# Substitutions in a nanobody against a VapC family toxin

The starting design was a 117-residue nanobody (VHH), modelled against loops and neighbouring helices of a bacterial VapC family toxin from a type II toxin-antitoxin system.

Target: MCWLICCANIPAVAWFDALHEDEELAVSGYVVMELIQGCRNKAEQDRVQRELATYGVVWLSSTDCDQALDVFATYRFSHNAGVLDVLIGQTAVALGVPLHTFNQRHYSFIPGVQTIQPYTKSG

Starting design: DVQLVESGGGVVQPGGSLRLSCVASGYTSSIAVAGWYRQAPGKEREKVAHIYKAGKAGYADSAKGRFTISRDESKNTVYLQMNSLRPEDTAAYYCRAIMSYNPTIYWGQGTLVTVSS

Here is the predicted structure of the unmutated complex.
């Protein structure tokens, strides 16, 4: 059975795409921004954007952004909440789907988010 | 609010063809990803096909080679061309979509496809 997947990082997206060609993905625009932020140069950015260009990119509504602001303000100092992490987590909440990530602690404080590790890493 | 309305279902003989349409209306942005699902009586709903904004498509094994998903951005419409239909394709067919803004999963009400002699 193939369901909509929300992924928090490129290893999770690549893992799902490689495993199941018939799987359905939605990629948060905030994930794309985070991946670009991590690129060391324009060539890496171009590769990331080419890899993700075929997938649907989604953005929060203004109502969801208001909710993300409330979450960020509530947890900024208690949990060192990151701006993009909150926006990514709110995307999974808005879709009603689990967030696939290797960084589950980055999102666990967000009300309504459920995290799943894409696969078990060795060691 | 966004509404998805399917059409094009009907009764057809084995080996026949149908073209399903799904029109998105209401407050709309572009469709980020759309899909067709089906549910036969007594069975779970299953994916048939999906298509991304850029046109990349994927198919369930049961649909490969027989069905084609496509989209017309100007009409905010997603299509499923079904060829070489078999009795086991009999089901209610549902359109599903996620818009680029407001990432809620939207479903249509369904259109019935019956393949029988």
């Amino acid at each position: 059975m193939c369901w909509l997947i929300c992924c928090a990082n490129i290893p999770a997206v690549a893992w799902f795409d490689a495993l199941h060609e018939d799987e359905e993905l939605a990629v948060s625009g905030y994930v794309v921004m985070e991946l670009i932020q991590g690129c060391r140069n324009k060539a890496e950015q171009d590769r990331v954007q080419r890899e993700l260009a075929t997938y649907g990119v989604v953005w929060l509504s203004s109502t969801d952004c208001d909710q993300a602001l409330d979450v960020f303000a509530t947890y900024r100092f208690s949990h060192n909440a990151g701006v993009l992490d909150v926006l990514i987590g709110q995307t999974a909440v808005a879709l009603g789907v689990p967030l696939h990530t290797f960084n589950q602690r980055h999102y666990s404080f967000i009300p309504g988010v459920q995290t799943i590790q894409p696969y078990t890493k060795s060691g | 609010d966004v509404q998805l309305v399917e059409s094009g279902g009907g009764v057809v003989q084995p080996g026949g063809s149908l073209r399903l349409s799904c029109v998105a209306s209401g407050y709309t942005s572009s469709i980020a990803v759309a899909g067709w699902y089906r549910q036969a009586p007594g069975k779970e709903r299953e994916k048939v096909a999906h298509i991304y904004k850029a046109g990349k498509a994927g198919y369930a094994d049961s649909a490969k080679g027989r069905f084609t998903i496509s989209r017309d951005e100007s009409k905010n419409t997603v299509y499923l061309q079904m060829n070489s239909l078999r009795p086991e394709d009999t089901a209610a067919y549902y359109c599903r979509a996620i818009m680029s803004y407001n990432p809620t999963i939207y479903w249509g009400q369904g259109t019935l496809v019956t393949v029988s002699s």

Numbering runs sequentially along each chain and follows no antibody scheme. The nanobody's CDR3 lay along target V58 to S61, making backbone hydrogen bonds with target W59, while its I98 and P103 rested against target L95. CDR2 covered target D22 to L25, T54 and Y55. Target E24 was surrounded by binder V33, Y37, H50 and R96, with a hydrogen bond to Y37 and a salt bridge to R96.

Nothing was measured: the structures were predicted, and each substitution's effect was inferred from the computed interface. Every variant was compared with its parent, the best design up to that point.

## A54Y and Y59N

Together, A54Y and Y59N in CDR2 were predicted to diminish binding. Binder A54 had rested on target T54, whereas the tyrosine lay against target A53. Binder position 59 exchanged a faint contact with target D22 for one with E21. The loss could not be assigned to either substitution.

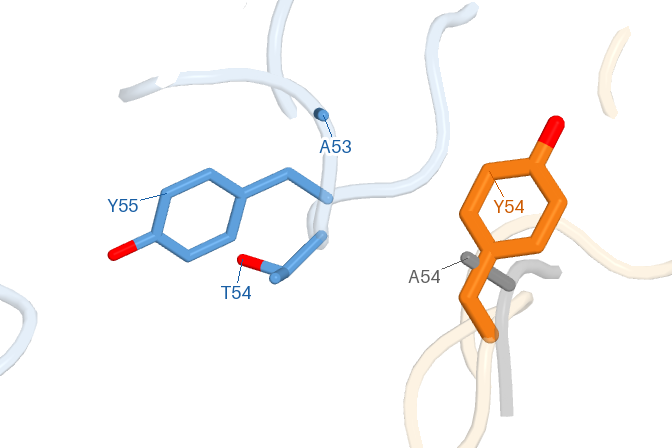
A54Y beside target A53, T54 and Y55, with the old side chain gray, the new one orange and target residues blue. Throughout, dashed lines are the polar contacts of just the one model drawn; the text follows the consensus of the predictions, so the two can differ.

## A54L

With A54L alone, predicted affinity stayed about level, and the parent was retained. Leucine gave up alanine's packing against target T54 and only grazed target A53, while binder H50 lost contact with target D22. The extra bulk apparently found nothing useful to fill.

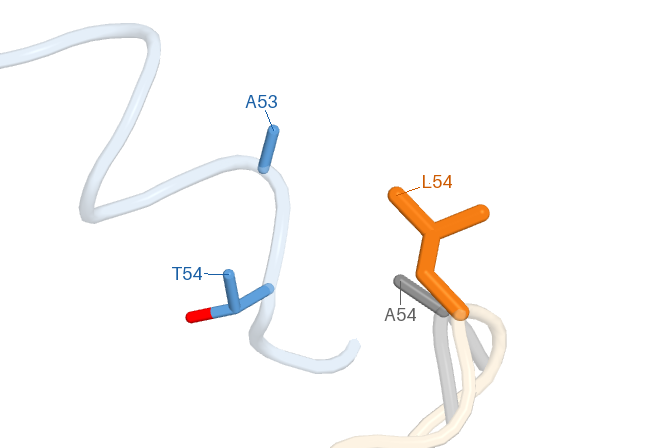
A54L with target A53 and T54.

## Y59Q

Y59Q was expected to neither help nor hurt, and was not kept. The tyrosine had only brushed target D22, and glutamine did no more with target E21 and D22, as would suit a position on the rim of the interface.

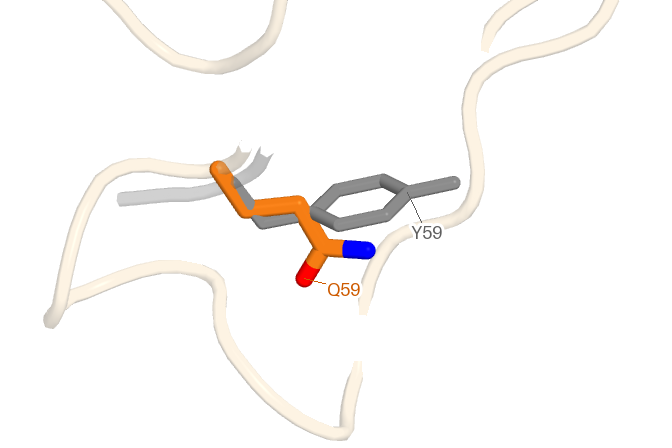
Y59Q, with no target residue near enough to draw.

## A34L

The CDR1 substitution A34L left predicted affinity essentially unchanged and was set aside. Neither side chain contacted the target consistently. Binder H50 lost its contacts with target D22 and E23, and binder P103 its contact with target V58, at no evident cost.

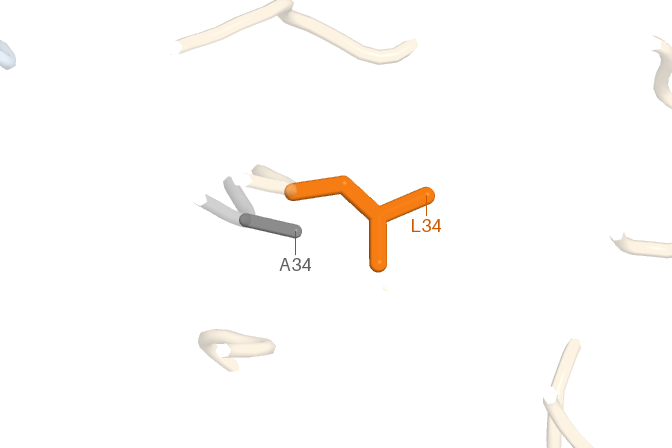
A34L, with no target residue in drawing range.

## Y52F and A54L

Predicted affinity decreased when Y52F was combined with A54L. Binder Y52 had hydrogen-bonded to the backbone of target E23 and L25 and packed against L25 and Y55. The variant could not be placed reliably on the target. Since A54L alone had been neutral, the missing tyrosine hydroxyl was the likelier cause, although a joint effect remained possible.

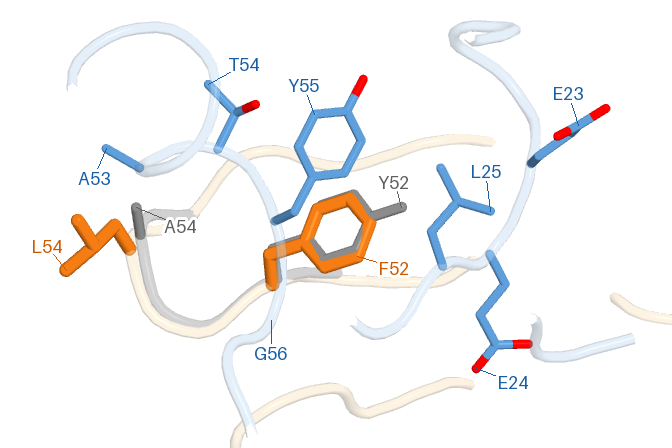
Y52F and A54L with target E23 to L25 and A53 to G56.

## Y101I

Y101I, in CDR3, made little difference to predicted binding, so the parent stood. The tyrosine had leaned on target W59, while isoleucine merely skimmed target W59, L60 and S61. That aromatic contact therefore seemed dispensable.

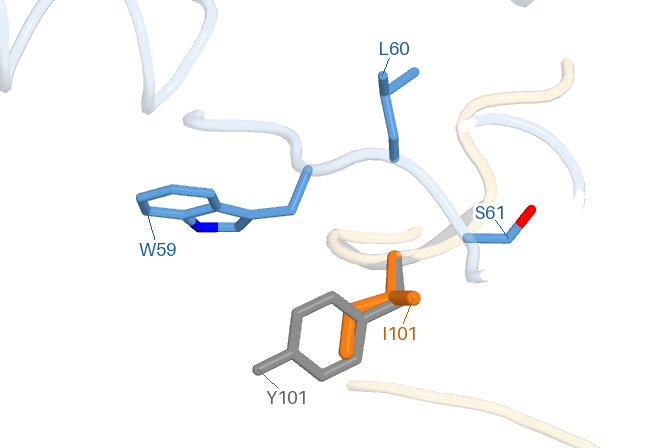
Y101I beside target W59, L60 and S61.

## S100N and T104S

The pair S100N and T104S was predicted to be neutral and was not carried forward. Binder position 100 kept its hydrogen bond to target W59, which ran between backbones and so was open to either residue. Binder position 104 still only grazed target L95. A new hydrogen bond from binder Y101 to the backbone of target S62 came with no net gain.

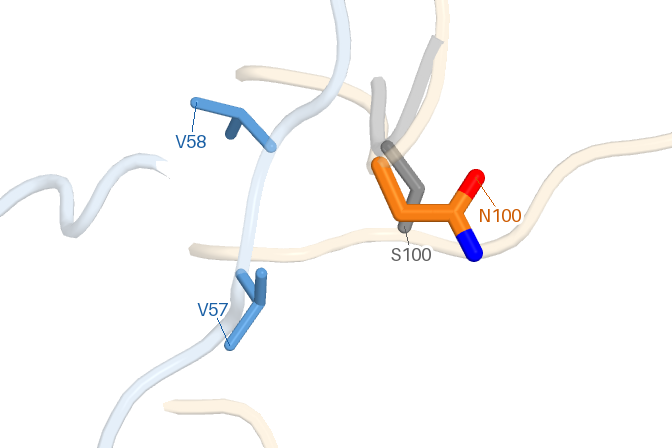
S100N with target V57 and V58.

## I98D

I98D was expected to hurt binding severely. The isoleucine in CDR3 had nestled against target L4 and L95, and with aspartate no dependable binding arrangement emerged. Burying a carboxylate among leucines strips away its water without supplying a polar partner, which probably explained the loss.

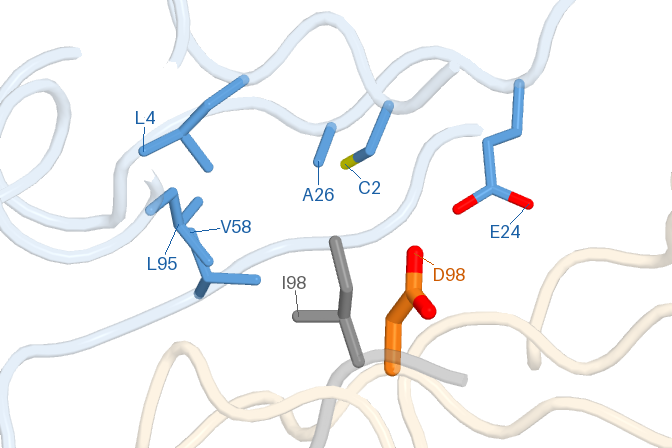
I98D among target C2, L4, E24, A26, V58 and L95.

## S100T and I105L

S100T and I105L together were predicted to boost binding, and this variant became the parent. Threonine preserved the backbone hydrogen bond to target W59. Binder I105 had been just within reach of target L4, L95 and V97, whereas leucine settled against L95. Closer hydrophobic packing was a plausible reason, as was threonine's preference for an extended backbone, but neither substitution was tested alone.

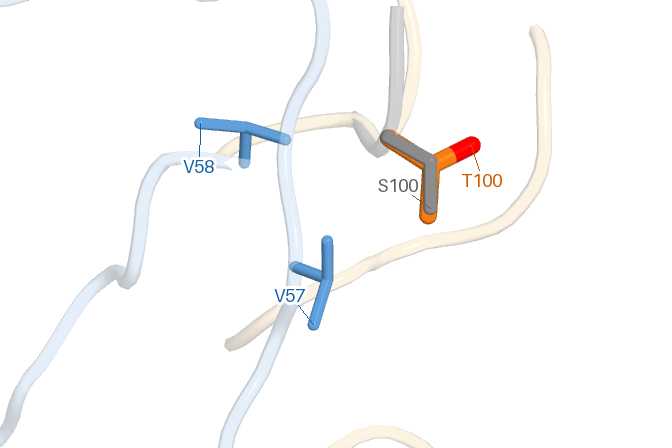
S100T with target V57 and V58.

## Y52N and G58I

Combining Y52N with G58I in CDR2 decreased predicted affinity. In this parent, binder Y52 hydrogen-bonded to the backbone of target L25 and lay against L25, T54 and Y55. Asparagine offered only a hydrogen bond to the backbone of target T54. Binder G58 had brushed target E21, but isoleucine found no lasting partner. Binder K47, K56 and L105 also lost contacts with target D22, T54 and L95, respectively, suggesting that the pair disturbed the wider interface.

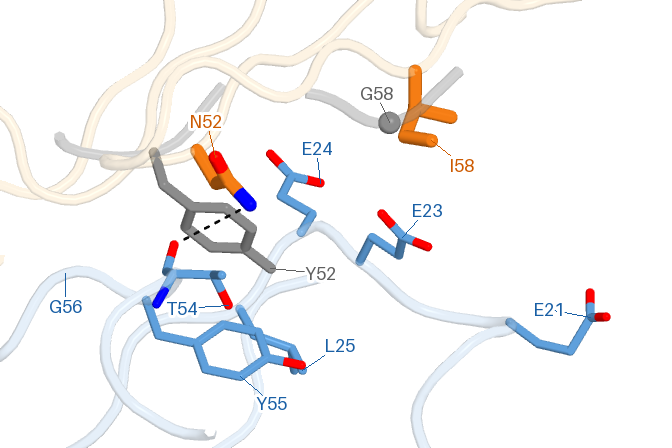
Y52N and G58I with target E21, E23 to L25 and T54 to G56.

## P103W

Predicted affinity decreased sharply with P103W. The proline in CDR3 had fitted against target V58, W59, L60 and L95, and the variant's placement was too uncertain to read contacts from. Tryptophan was probably too large for the space those residues enclosed.

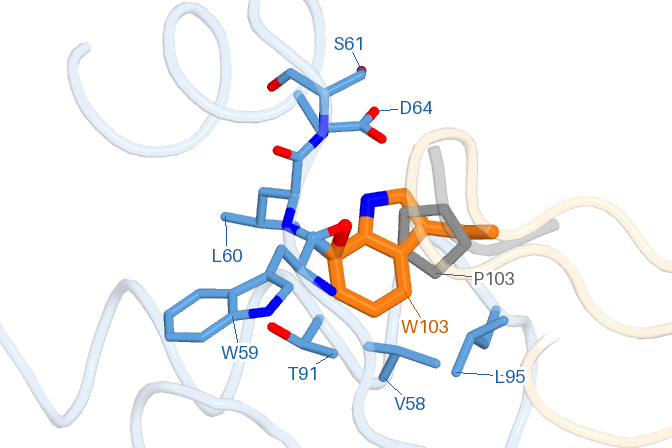
P103W among target V58 to S61, D64, T91 and L95.

## V33F

V33F, in CDR1, was predicted to diminish binding greatly. Both side chains packed against target E24, which binder K47 now also touched, and a hydrogen bond to the backbone of target E23 passed from binder H50 to Y52. The ring may have crowded the area, but these modest shifts did not explain so large a loss.

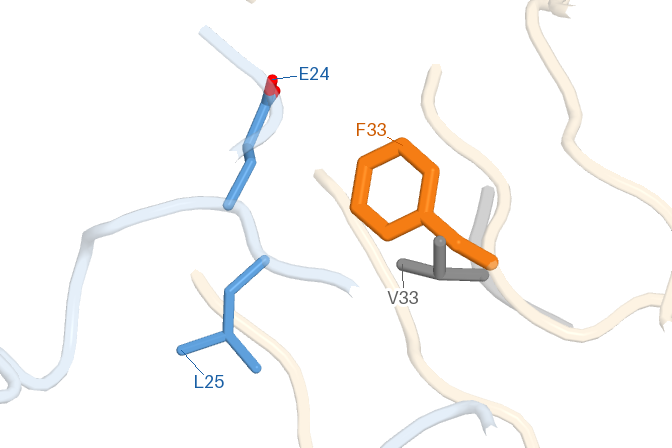
V33F beside target E24 and L25.

## K56N

The CDR2 substitution K56N was expected to hurt. Lysine and asparagine both rested on target T54, so the contacts gave no explanation. Binder K56 had formed a salt bridge with target D17 in the starting design, though not in this parent, hinting that positive charge was useful near this acidic surface.

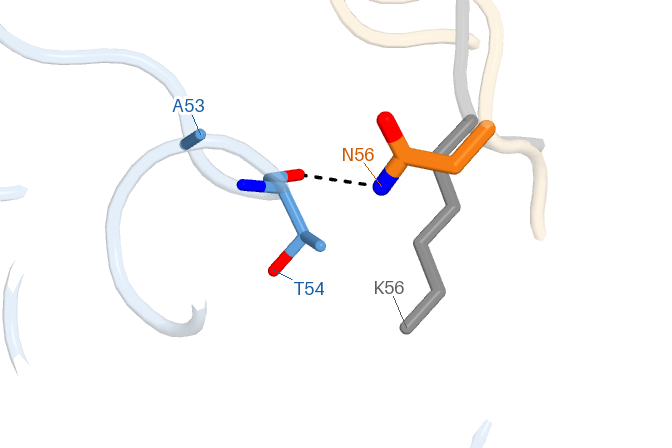
K56N with target A53 and T54.

## P103A

Predicted affinity increased with P103A, which joined S100T and I105L in the parent. Proline had packed against target V58, W59, L60 and L95. Alanine kept the L95 contact and made a backbone hydrogen bond with target W59. Binder N102 lost its own bond to W59 and its contact with target S61, while binder I98 gained packing against target V58. Unlike proline, alanine has a backbone NH to donate, which may have let CDR3 pair more favorably with the target backbone.

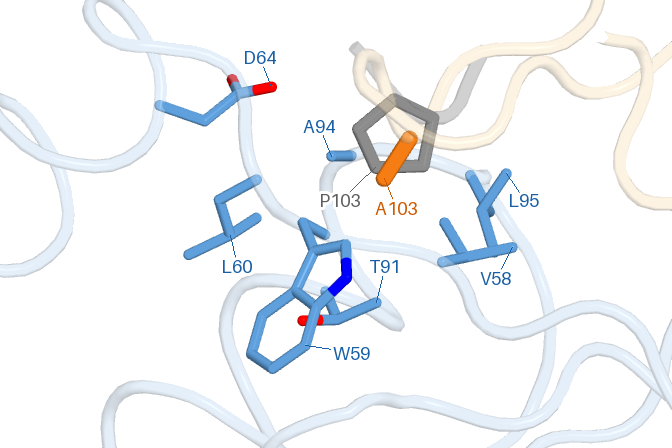
P103A among target V58 to L60, D64, T91, A94 and L95.

## Y52M

Y52M was predicted to diminish binding. Methionine retained the packing against target L25 and Y55 but lost the hydrogen bond to the L25 backbone. As in the phenylalanine and asparagine variants, the replacement apparently could not match tyrosine's combination of a ring and a well-placed hydroxyl.

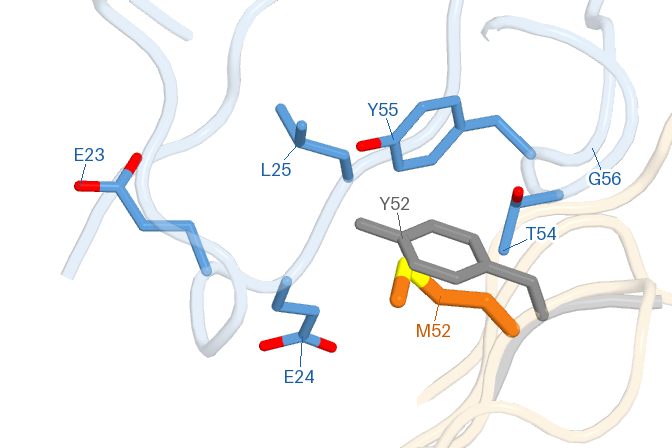
Y52M with target E23 to L25 and T54 to G56.

## I98L

With I98L, predicted affinity decreased. Isoleucine had spanned target V58 and L95, whereas leucine reached only V58. Binder A54 also lost contact with target T54, although binder Y101 gained one with target W59. Alongside the aspartate result, this suggested that the site was sensitive to shape as well as hydrophobicity.

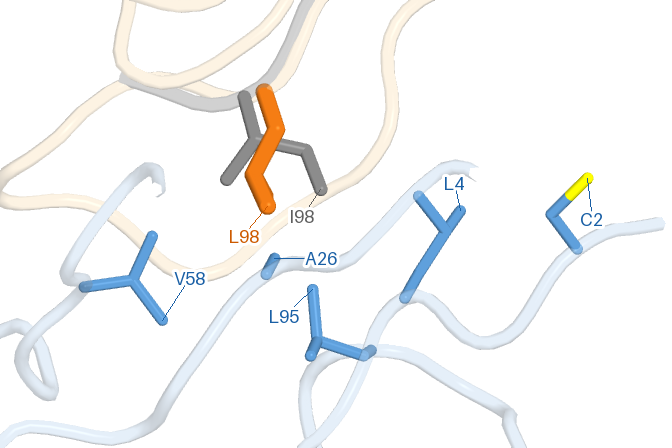
I98L among target C2, L4, A26, V58 and L95.

## Y59M and A103S

Y59M paired with A103S was expected to hurt. Binder position 59 stayed peripheral, with methionine grazing target D22. Serine still packed against target L95 and formed a hydrogen bond to target D64, but alanine's backbone bond to target W59 was gone, and binder Y101 now leaned on W59. The exchange of hydrogen bonds may have been unfavorable, though the two substitutions were not separated.

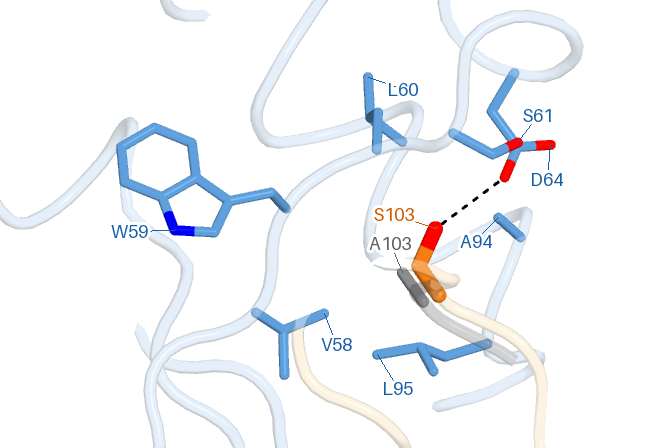
A103S among target V58 to S61, D64, A94 and L95.

## T100M

Predicted affinity held steady with T100M, and threonine was retained. The backbone hydrogen bond to target W59 persisted, as it had with serine and asparagine. New packing of binder R96 against target C2 and binder Y101 against target W59 brought no clear advantage.

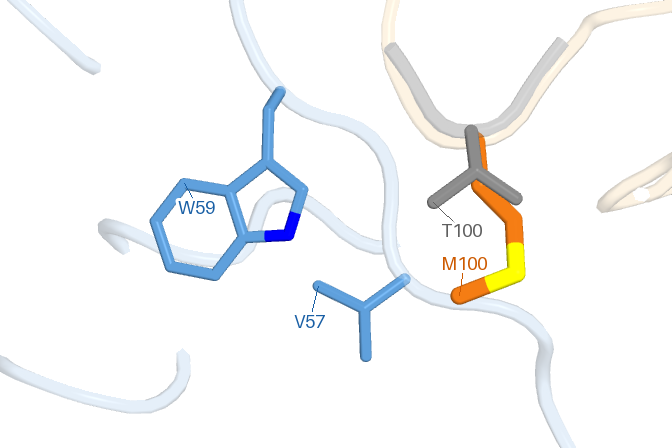
T100M with target V57 and W59.

## Y101S

Y101S was expected to help and was carried forward. Tyrosine and serine both made only glancing contact with target W59, L60 and S61, so the contacts did not account for the gain. Because isoleucine had been neutral in an earlier parent, a small polar residue may simply have suited this part of the loop better than a bulky one.

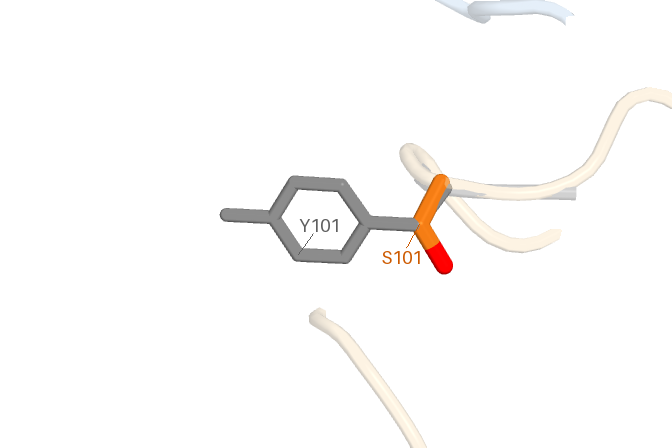
Y101S, with no target residue close enough to show.

## The final design and what the target favored

The best design carried S100T, Y101S, P103A and I105L, all in CDR3. Its predicted binding was far better than that of the starting design, and its interface was modelled with moderate confidence.

Final design: DVQLVESGGGVVQPGGSLRLSCVASGYTSSIAVAGWYRQAPGKEREKVAHIYKAGKAGYADSAKGRFTISRDESKNTVYLQMNSLRPEDTAAYYCRAIMTSNATLYWGQGTLVTVSS

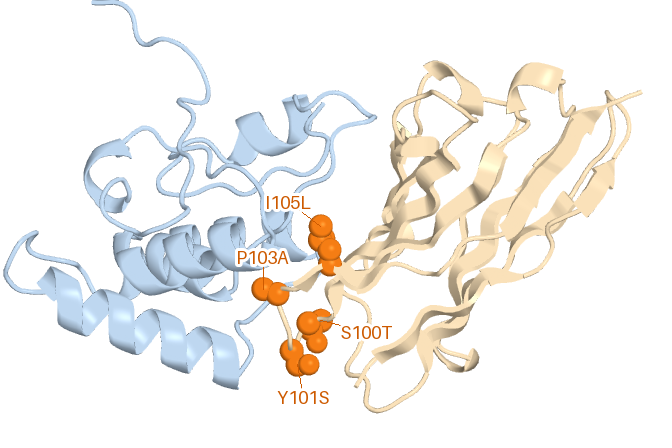
The final complex, with the target pale blue, the binder pale orange and side chains that differ from the start as orange spheres.

The predictions favored a CDR3 that paired its backbone with target W59 through binder positions 100 and 103 and covered the hydrophobic patch of target L4, V58 and L95. That meant isoleucine at binder position 98 and alanine, small and with a free backbone NH, at 103. Position 100 tolerated several side chains, and threonine there was favored together with leucine at 105. Serine was preferred at 101.

On the acidic side of the site, the favored binder held target E24 with V33, Y37, H50 and R96, while its framework K47 bonded to the backbone of target D22 and its K64 formed a salt bridge with target E21. Of these binder residues, only V33 was varied. CDR2 did best with tyrosine at 52, bonded to the backbone of target L25, and lysine at 56. Variants at binder positions 34, 54 and 59 offered no gain. The predictions argued against replacing Y52, K56 or I98, and most strongly against a negative charge at 98 or a large aromatic side chain at 33 or 103.